Interviewer: The target is CutA, a divalent-cation tolerance protein from Actinomycetes. Its sequence is: MSDQLCTVTITAESAEWLAGFIRGLVSNRLAACGNVIPAVRSIYAWDGEVQDDPEALALIHTRAEHVAAIVARADAEHPYDTPQVLAMPITESHPGYRQWVIDQTEPLSDAATR

The binder is a nanobody, which starts as: QVQLVESGGGSVQAGGSLRLSCAASGSTSSIKTMAWFRQAPGKGREGVAVIGKRPYYADAVKGRFTISQDNAKNTLYLQMNSLKPEDTAMYYCAARSTTNVGGRLLRDSHFQYWGQGTQVTVSS

Predicted starting complex, target first:
């Protein structure tokens, strides 16, 4: 339960902004790491018209228990009024990588019990 | 209706500074977001800075330009420091009445109201 992993996806206009956001998460042990894809095409409706815009995409790997904190941090820091911040559970993983993600993040249960 | 009028453009040497102003009038209470765009000769219009929930900057100007707003005067500012010849362009003030849900903040098609522009020329 406390060991369930998630990947959180976030889009933004700037890859550099995403990199800075991820640095903050990693420094605070809210995430183990993140990948930044500097160019994706975001296809969406705006004012009734379909858009096709370049954006950047972050993939952030962490514990499921930290998703709420990441969402709150994105809400406070992301330049968009309503940013895309989505979490997907990781159902299977390389066991060494799974353990590494756990080791690089601060468990809520340890903080709460202490 | 919202009207936007830019001022403060001019010619400076590289390394210099300029401060642009944009006065908004009309139905200004409907404005949710204001921004600066620029267009260099022979190039497309590109976003420079936007101020909505918080300031946001294009990578090319981050650390050199500062966007700010005086709500009492319905005025948007762009402080431009450490200017480079690449910053030479017509600078436009833009505004919209909608908030951003996904998508790019600095997409010109998201903006409804535009000023006529003010020229900034940076010589080497």
């Amino acid at each position: 339960m406390s060991d369930q992993l998630c990947t959180v996806t976030i889009t933004a206009e700037s890859a550099e902004w995403l990199a800075g956001f991820i640095r903050g998460l990693v420094s605070n042990r809210l995430a183990a790491c993140g990948n930044v894809i500097p160019a994706v095409r975001s296809i969406y409706a705006w004012d009734g018209e379909v858009q096709d815009d370049p954006e950047a995409l972050a993939l952030i790997h962490t514990r499921a228990e930290h998703v709420a904190a990441i969402v709150a941090r994105a809400d406070a820091e992301h330049p968009y009024d309503t940013p895309q911040v989505l979490a997907m559970p990781i159902t299977e993983s390389h066991p060494g990588y799974r353990q590494w993600v756990i080791d690089q993040t601060e468990p809520l249960s340890d903080a709460a019990t202490r | 209706q919202v009207q936007l009028v830019e001022s403060g453009g001019g010619s400076v040497q590289a390394g210099g500074s300029l401060r642009l102003s944009c006065a908004a009038s009309g139905s200004t209470s409907s404005i949710k977001t204001m921004a600066w765009f620029r267009q260099a000769p022979g190039k497309g219009r590109e976003g420079v800075a936007v101020i909505g929930k918080r300031p946001y900057y294009a990578d090319a100007v981050k650390g050199r330009f500062t966007i700010s707003q005086d709500n009492a005067k319905n005025t948007l500012y762009l402080q431009m420091n450490s200017l480079k010849p690449e910053d030479t362009a017509m600078y436009y003030c833009a505004a919209r009445s909608t908030t951003n849900v996904g998508g790019r903040l600095l997409r010109d098609s998201h903006f409804q109201y535009w000023g006529q522009g003010t020229q900034v020329t940076v010589s080497s």

Where is the site?

Designer: It spans target strand residues from S42 to E55, a helix end and loop from D75 to P83, and E13. Both chains are numbered sequentially, without antibody numbering, and mutations are always the binder's. Every structure and effect on binding here is a computed judgment, not a measurement.

Interviewer: The start is our parent sequence, the best so far, and it has no reliable pose to read contacts from. How would it fare with T99R+R107K in CDR3?

Designer: Likely on par. It gains a positive charge, but its placement stays uncertain, so the parent sequence stands.

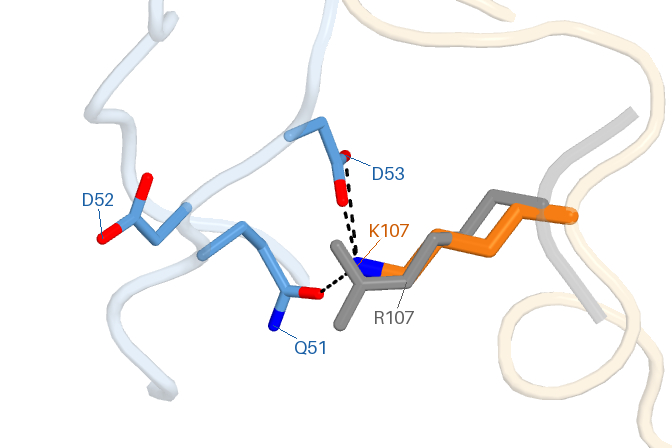
R107K near target Q51, D52 and D53, with the old side chain gray, the new one orange and target residues blue. Each close-up shows one of several predicted models, with close polar atoms joined by dashes; only those that persist from model to model count as bonds in the text.

Interviewer: Weaker or stronger with Y56L in CDR2 and N100H+R104F in CDR3?

Designer: Predicted weaker. An aromatic ring replaces a positive charge at 104, but neither design has a trustworthy pose to explain the drop.

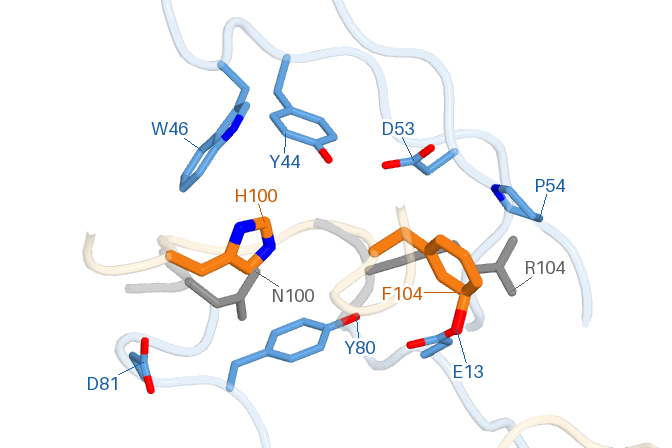
R104F and N100H near target E13, Y44, W46 and Y80.

Interviewer: Does T99H+R104I+R107G improve complementarity?

Designer: No, modelled binding worsens. Losing two arginines may suit this acidic surface poorly, though no dependable contacts support that guess.

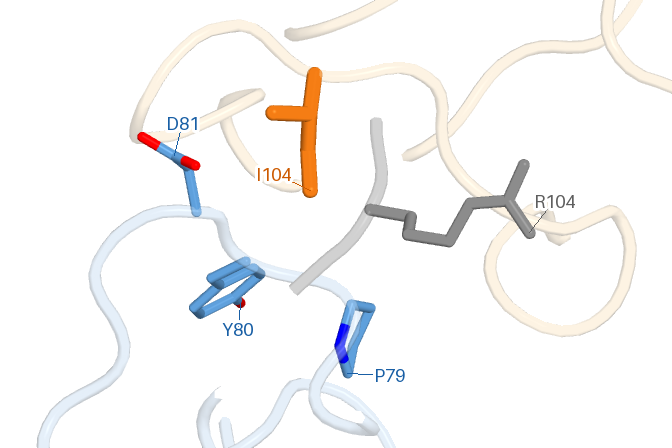
R104I near target P79, Y80 and D81, with the old binder laid onto the new pose.

Interviewer: Can you tell me whether R54G+T98F+R104N helps or hurts?

Designer: It is predicted to hurt. Again two arginines go, one from CDR2, and again the pose is too uncertain to assign blame.

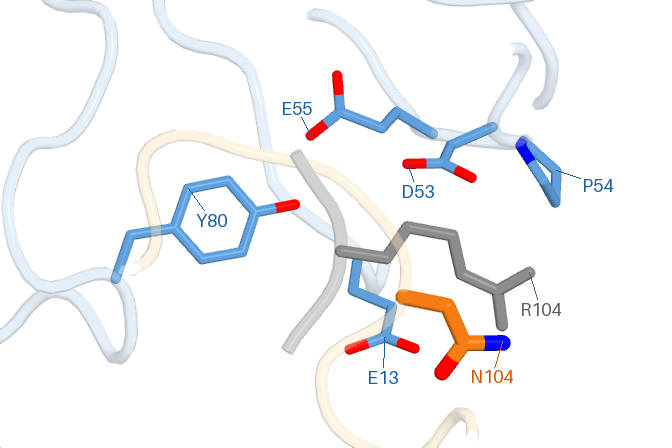
R104N near target E13, D53, E55 and Y80.

Interviewer: Does D59E+N100Q+V101G sacrifice binding strength?

Designer: No, computed strength is preserved. Two side chains lengthen and one disappears, without settling the pose. We keep the start.

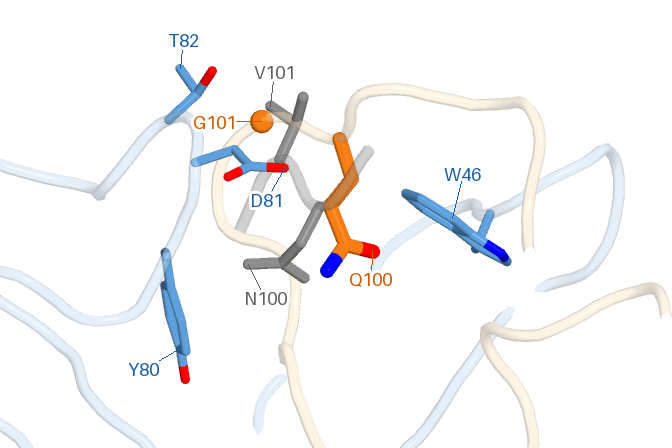
N100Q and V101G near target W46, Y80, D81 and T82.

Interviewer: How would G103Y+L105M fare, at two CDR3 positions with no established contacts?

Designer: Likely better, and it becomes the parent sequence. A credible pose appears, with Y103 against target S42 and Y44, and M105 against target Y80 and D81. A ring offers packing surface that glycine lacks, and methionine can bend around a neighbor, so both plausibly contribute.

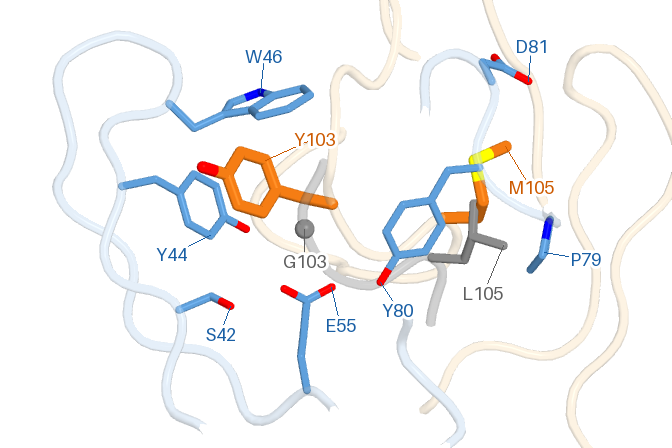
G103Y and L105M near target S42, Y44, Y80 and D81.

Interviewer: Binder Y56 hydrogen-bonds to target E13 and rests on P79, while binder S109 hydrogen-bonds to target Q51. Weaker or stronger with Y56R+S109G?

Designer: Much weaker in the prediction, and the pose is no longer reliable. Arginine could pair with glutamate, but may not replace a ring lying against proline. Glycine also removes the hydroxyl at 109, so either could be responsible.

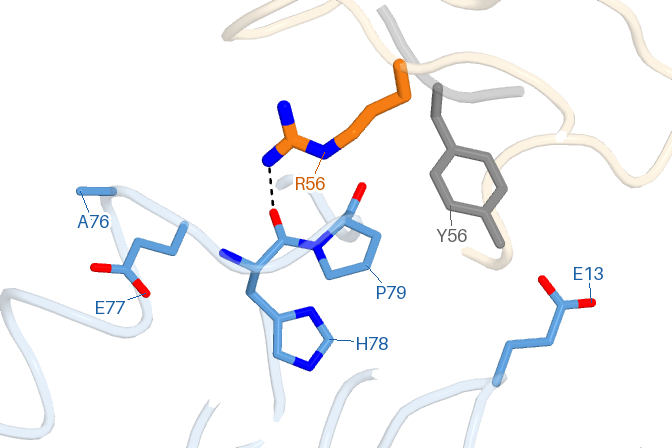
Y56R near target E13, H78 and P79.

Interviewer: Does Y56R+R96I+Y103L improve the fit? Besides Y56's contacts, binder R96 grazes target W46 and D81, and Y103 covers target S42 and Y44.

Designer: No, predicted binding worsens sharply, with no dependable placement. Two packing tyrosines go at once. Y56R is suspect in both designs that carry it, but is never tested alone.

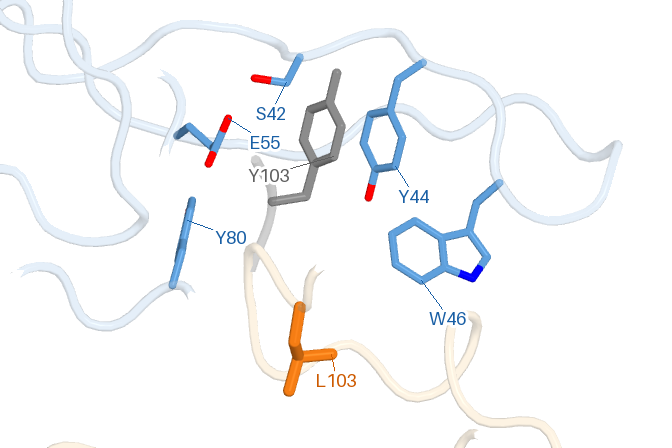
Y103L near target S42, Y44 and W46, with the variant laid onto the earlier design's pose.

Interviewer: Binder T98 only brushes target W46 and D47. Binder R104 lies against target E13 and D53, forming a salt bridge with E13. Does T98S+R104Q improve or worsen binding?

Designer: Neither; it looks neutral in the model, and isn't kept. S98 hydrogen-bonds to target W46 and D47. Q104 contacts target E13 and Y80 and bonds to the P54 backbone. These gains may offset losing the salt bridge and binder R54's bond to the target D75 backbone.

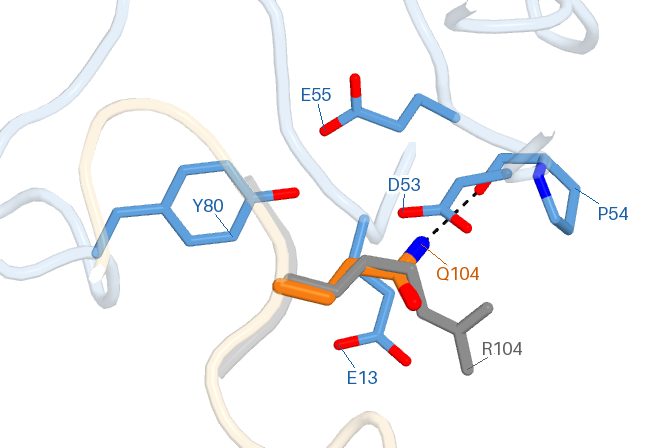
R104Q near target E13, D53, P54 and Y80.

Interviewer: Does T99R+G102P+R107K cost strength? Binder T99 skims target W46 and D81, and G102 shares a backbone hydrogen bond with target T82. Binder R107 bonds to target Q51 and pairs with D53.

Designer: No, predicted strength improves, giving a new parent sequence. K107 keeps those partners and adds a hydrogen bond to target Y44. P102 nestles against target T82, R99 has no consistent contact, and binder V101 shifts from target T82 to W46. Proline may stiffen the loop usefully. The other two mutations looked neutral earlier, but on a different parent sequence, so proline can't take sole credit.

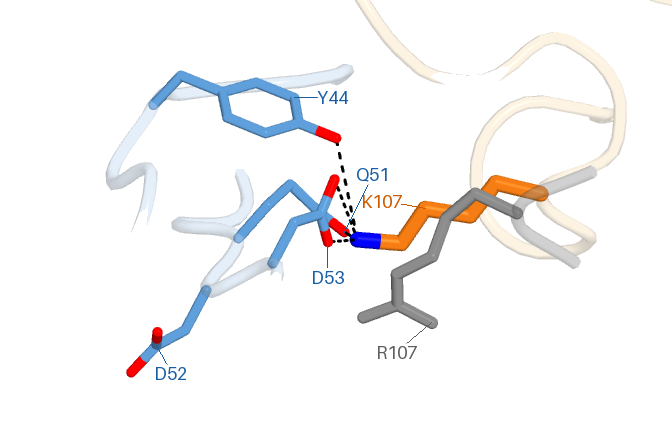
R107K near target Y44, Q51 and D53.

Interviewer: Binder R54 bonds to the target backbone at A76 and H78. Binder R104 touches target Y80 and pairs with E13, and K107 holds target Y44, Q51 and D53. How would R54E+R104F+K107I fare?

Designer: Likely far worse, with no convincing pose. Three positive charges go and a negative one arrives, facing acidic residues and backbone carbonyls. Charge mismatch is a reasonable inference.

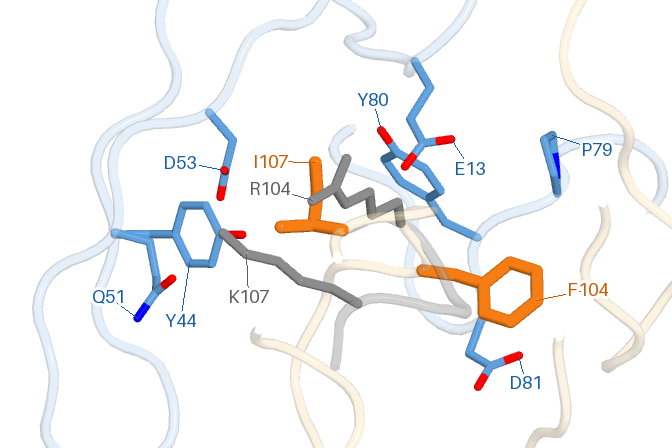
R104F and K107I near target E13, Y44, D53 and Y80.

Interviewer: Weaker or stronger with G52L+V101T+P102H? Binder G52 scarcely reaches target D81, V101 sits on target W46, and P102 on target T82.

Designer: Predicted much weaker. L52 presses against target D81, while T101 and H102 keep their packing and add hydrogen bonds to target D81 and T82. However, binder K53 loses its backbone bond to D81, M105 leaves D81, and R104 leaves target Y80. Crowding at 52 or losing proline's rigidity may unseat these neighbors.

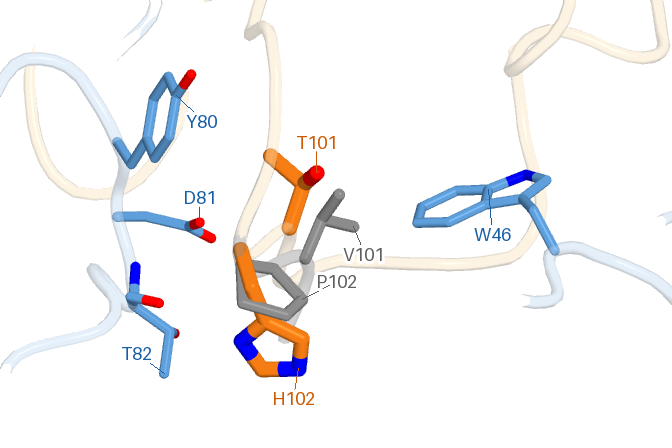
V101T and P102H near target W46, D81 and T82.

Interviewer: Binder S97 and D108 make no lasting contact, and S109 hydrogen-bonds to target Q51. Does S97D+D108E+S109I improve complementarity?

Designer: Yes, modelled binding improves, and this becomes the parent sequence. I109 packs against target W46 and Q51, and its backbone bonds to W46. A branched hydrocarbon suits tryptophan's flat face. Binder R96 also gains a salt bridge to target D81, and Y56 regains a bond to target E13. D97 and E108 have no steady partners, but could shape the loop.

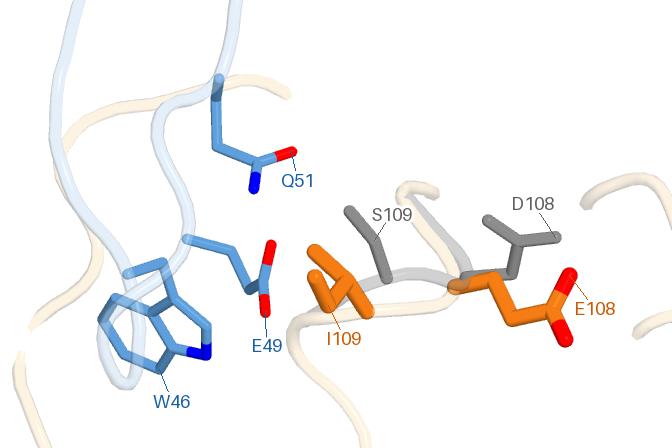
S109I and D108E near target W46, E49 and Q51.

Interviewer: Binder R54 now bonds to the target backbone at D75, A76 and H78 and leans on E77. Y103 still covers target S42 and Y44. Does R54V+Y103N help or hurt?

Designer: It hurts badly in the prediction. V54 touches only target P79, N103 only target Y44, and binder K53 trades its hold on target D81 for other backbone bonds. Valine's side chain cannot donate hydrogen bonds to carbonyls at a helix end, and asparagine covers less than tyrosine. Both probably matter.

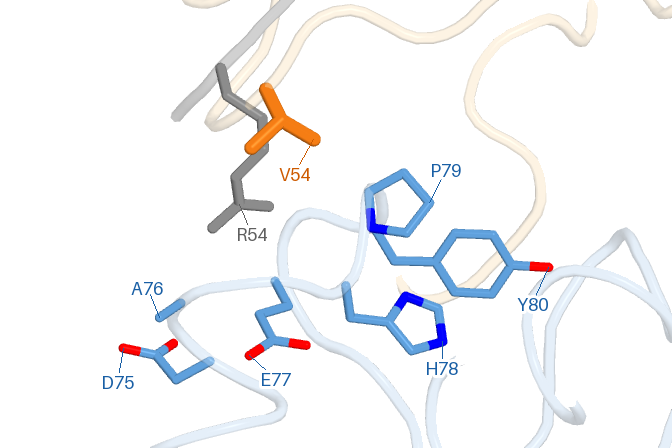
R54V near target D75, A76, H78 and P79.

Interviewer: Does R99P+Y103F+M105L sacrifice strength? Binder R99 now lies on target W46 and pairs with D47. Y103 meets target S42 and Y44, and M105 meets target Y80 and D81.

Designer: Yes, computed strength falls. P99 has no stable contact, F103 keeps Y44 but loses S42, and L105 retains both partners. The missing salt bridge or tyrosine hydroxyl could explain it.

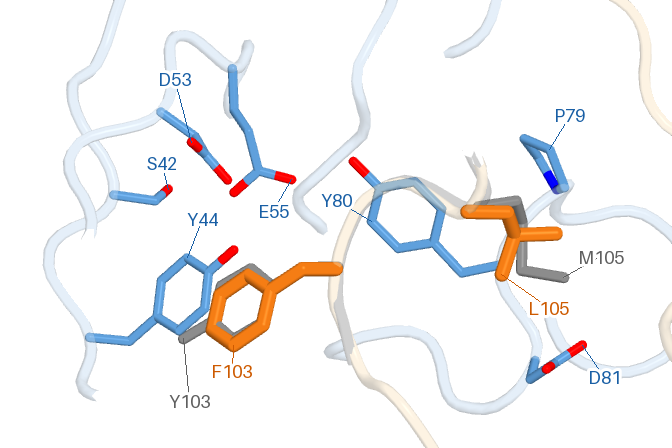
Y103F and M105L near target S42, Y44, Y80 and D81.

Interviewer: How would T28I+T98S fare? Neither threonine, in CDR1 and CDR3, consistently touches the target.

Designer: Likely on par, so the parent sequence stays. Neither replacement makes steady contact either, which probably explains the indifference.

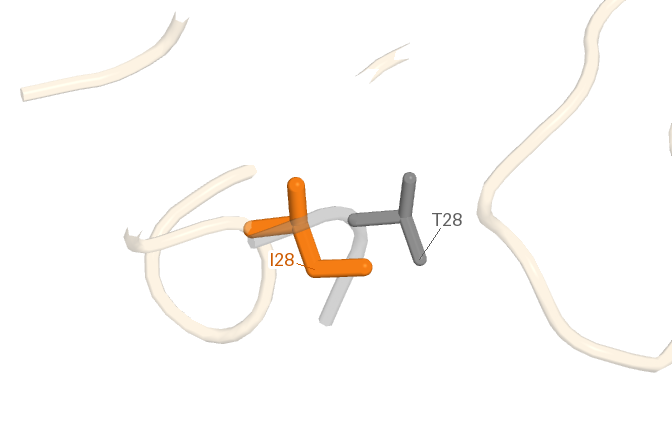
T28I, with no target residue close enough to be drawn.

Interviewer: Weaker or stronger with Y103Q+R104L+K107F? Binder Y103 rests on target S42 and Y44, R104 on target E13 and Y80, and K107 engages target Y44, Q51 and D53.

Designer: Predicted far weaker, and the placement becomes unreliable. Phenylalanine cannot supply lysine's salt bridge or hydrogen bonds, and the ring at 103 goes too. Their separate costs are unknown.

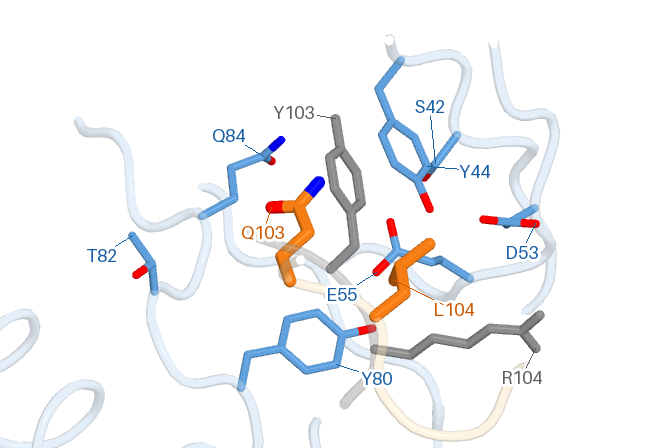
Y103Q and R104L near target S42, Y44, D53 and Y80.

Interviewer: Does R104L+I109S+H110R improve the fit? Binder R104 contacts target E13 and Y80, and I109 holds target W46 and Q51. Binder H110 bonds to target Y44 and lies on W46.

Designer: No, modelled binding worsens greatly. R110 keeps both partners and adds a salt bridge to target D53, and L104 touches target E13 and D53. But S109 hardly reaches its partners, binder R99 releases target W46 and D47, and binder N100 stops packing against target T82. The new salt bridge apparently cannot make up for these losses.

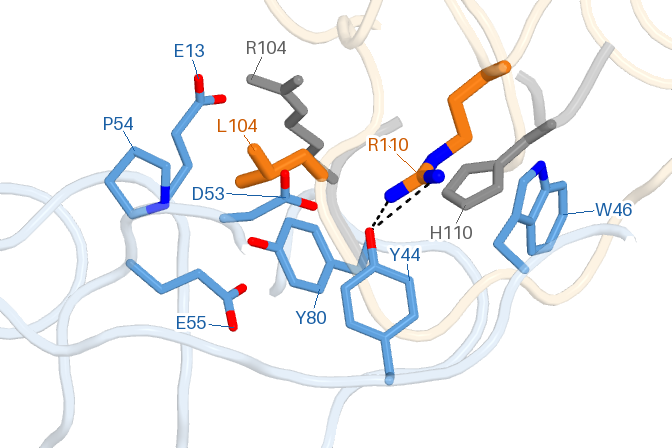
R104L and H110R near target E13, Y44, W46 and D53.

Interviewer: Which design comes out best overall?

Designer: The one carrying S97D+T99R+G102P+G103Y+L105M+R107K+D108E+S109I, all in CDR3. It is predicted to bind far better than the start, with moderate confidence in its interface. Its sequence is: QVQLVESGGGSVQAGGSLRLSCAASGSTSSIKTMAWFRQAPGKGREGVAVIGKRPYYADAVKGRFTISQDNAKNTLYLQMNSLKPEDTAMYYCAARDTRNVPYRMLKEIHFQYWGQGTQVTVSS

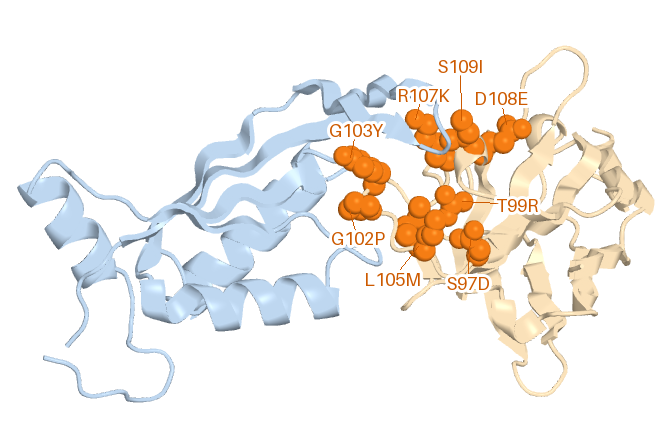
The whole final complex, with the target pale blue, the binder pale orange and side chains that differ from the start as orange spheres.

Interviewer: What does this target want from a binder?

Designer: The predictions favor packing around its aromatic residues. That means binder tyrosine at 103 against target S42 and Y44, methionine at 105 against target Y80, and V101, I109 and H110 around target W46. Binder P102 and N100 meet target T82, and Y56 spans target E13 and P79.

They also favor positive side chains facing its acids: binder K53 with target D75, R96 with D81, R99 with D47, and K107 with D53. Binder R54 supplies hydrogen bonds to the target backbone at the helix end. At binder 104 they favor a long polar side chain, arginine or possibly glutamine.

They discourage hydrophobic replacements at binder 104 or 107, losing R54 or either tyrosine, and perhaps bulk at 52. Since mutations always come in groups, these single-position preferences remain inferences.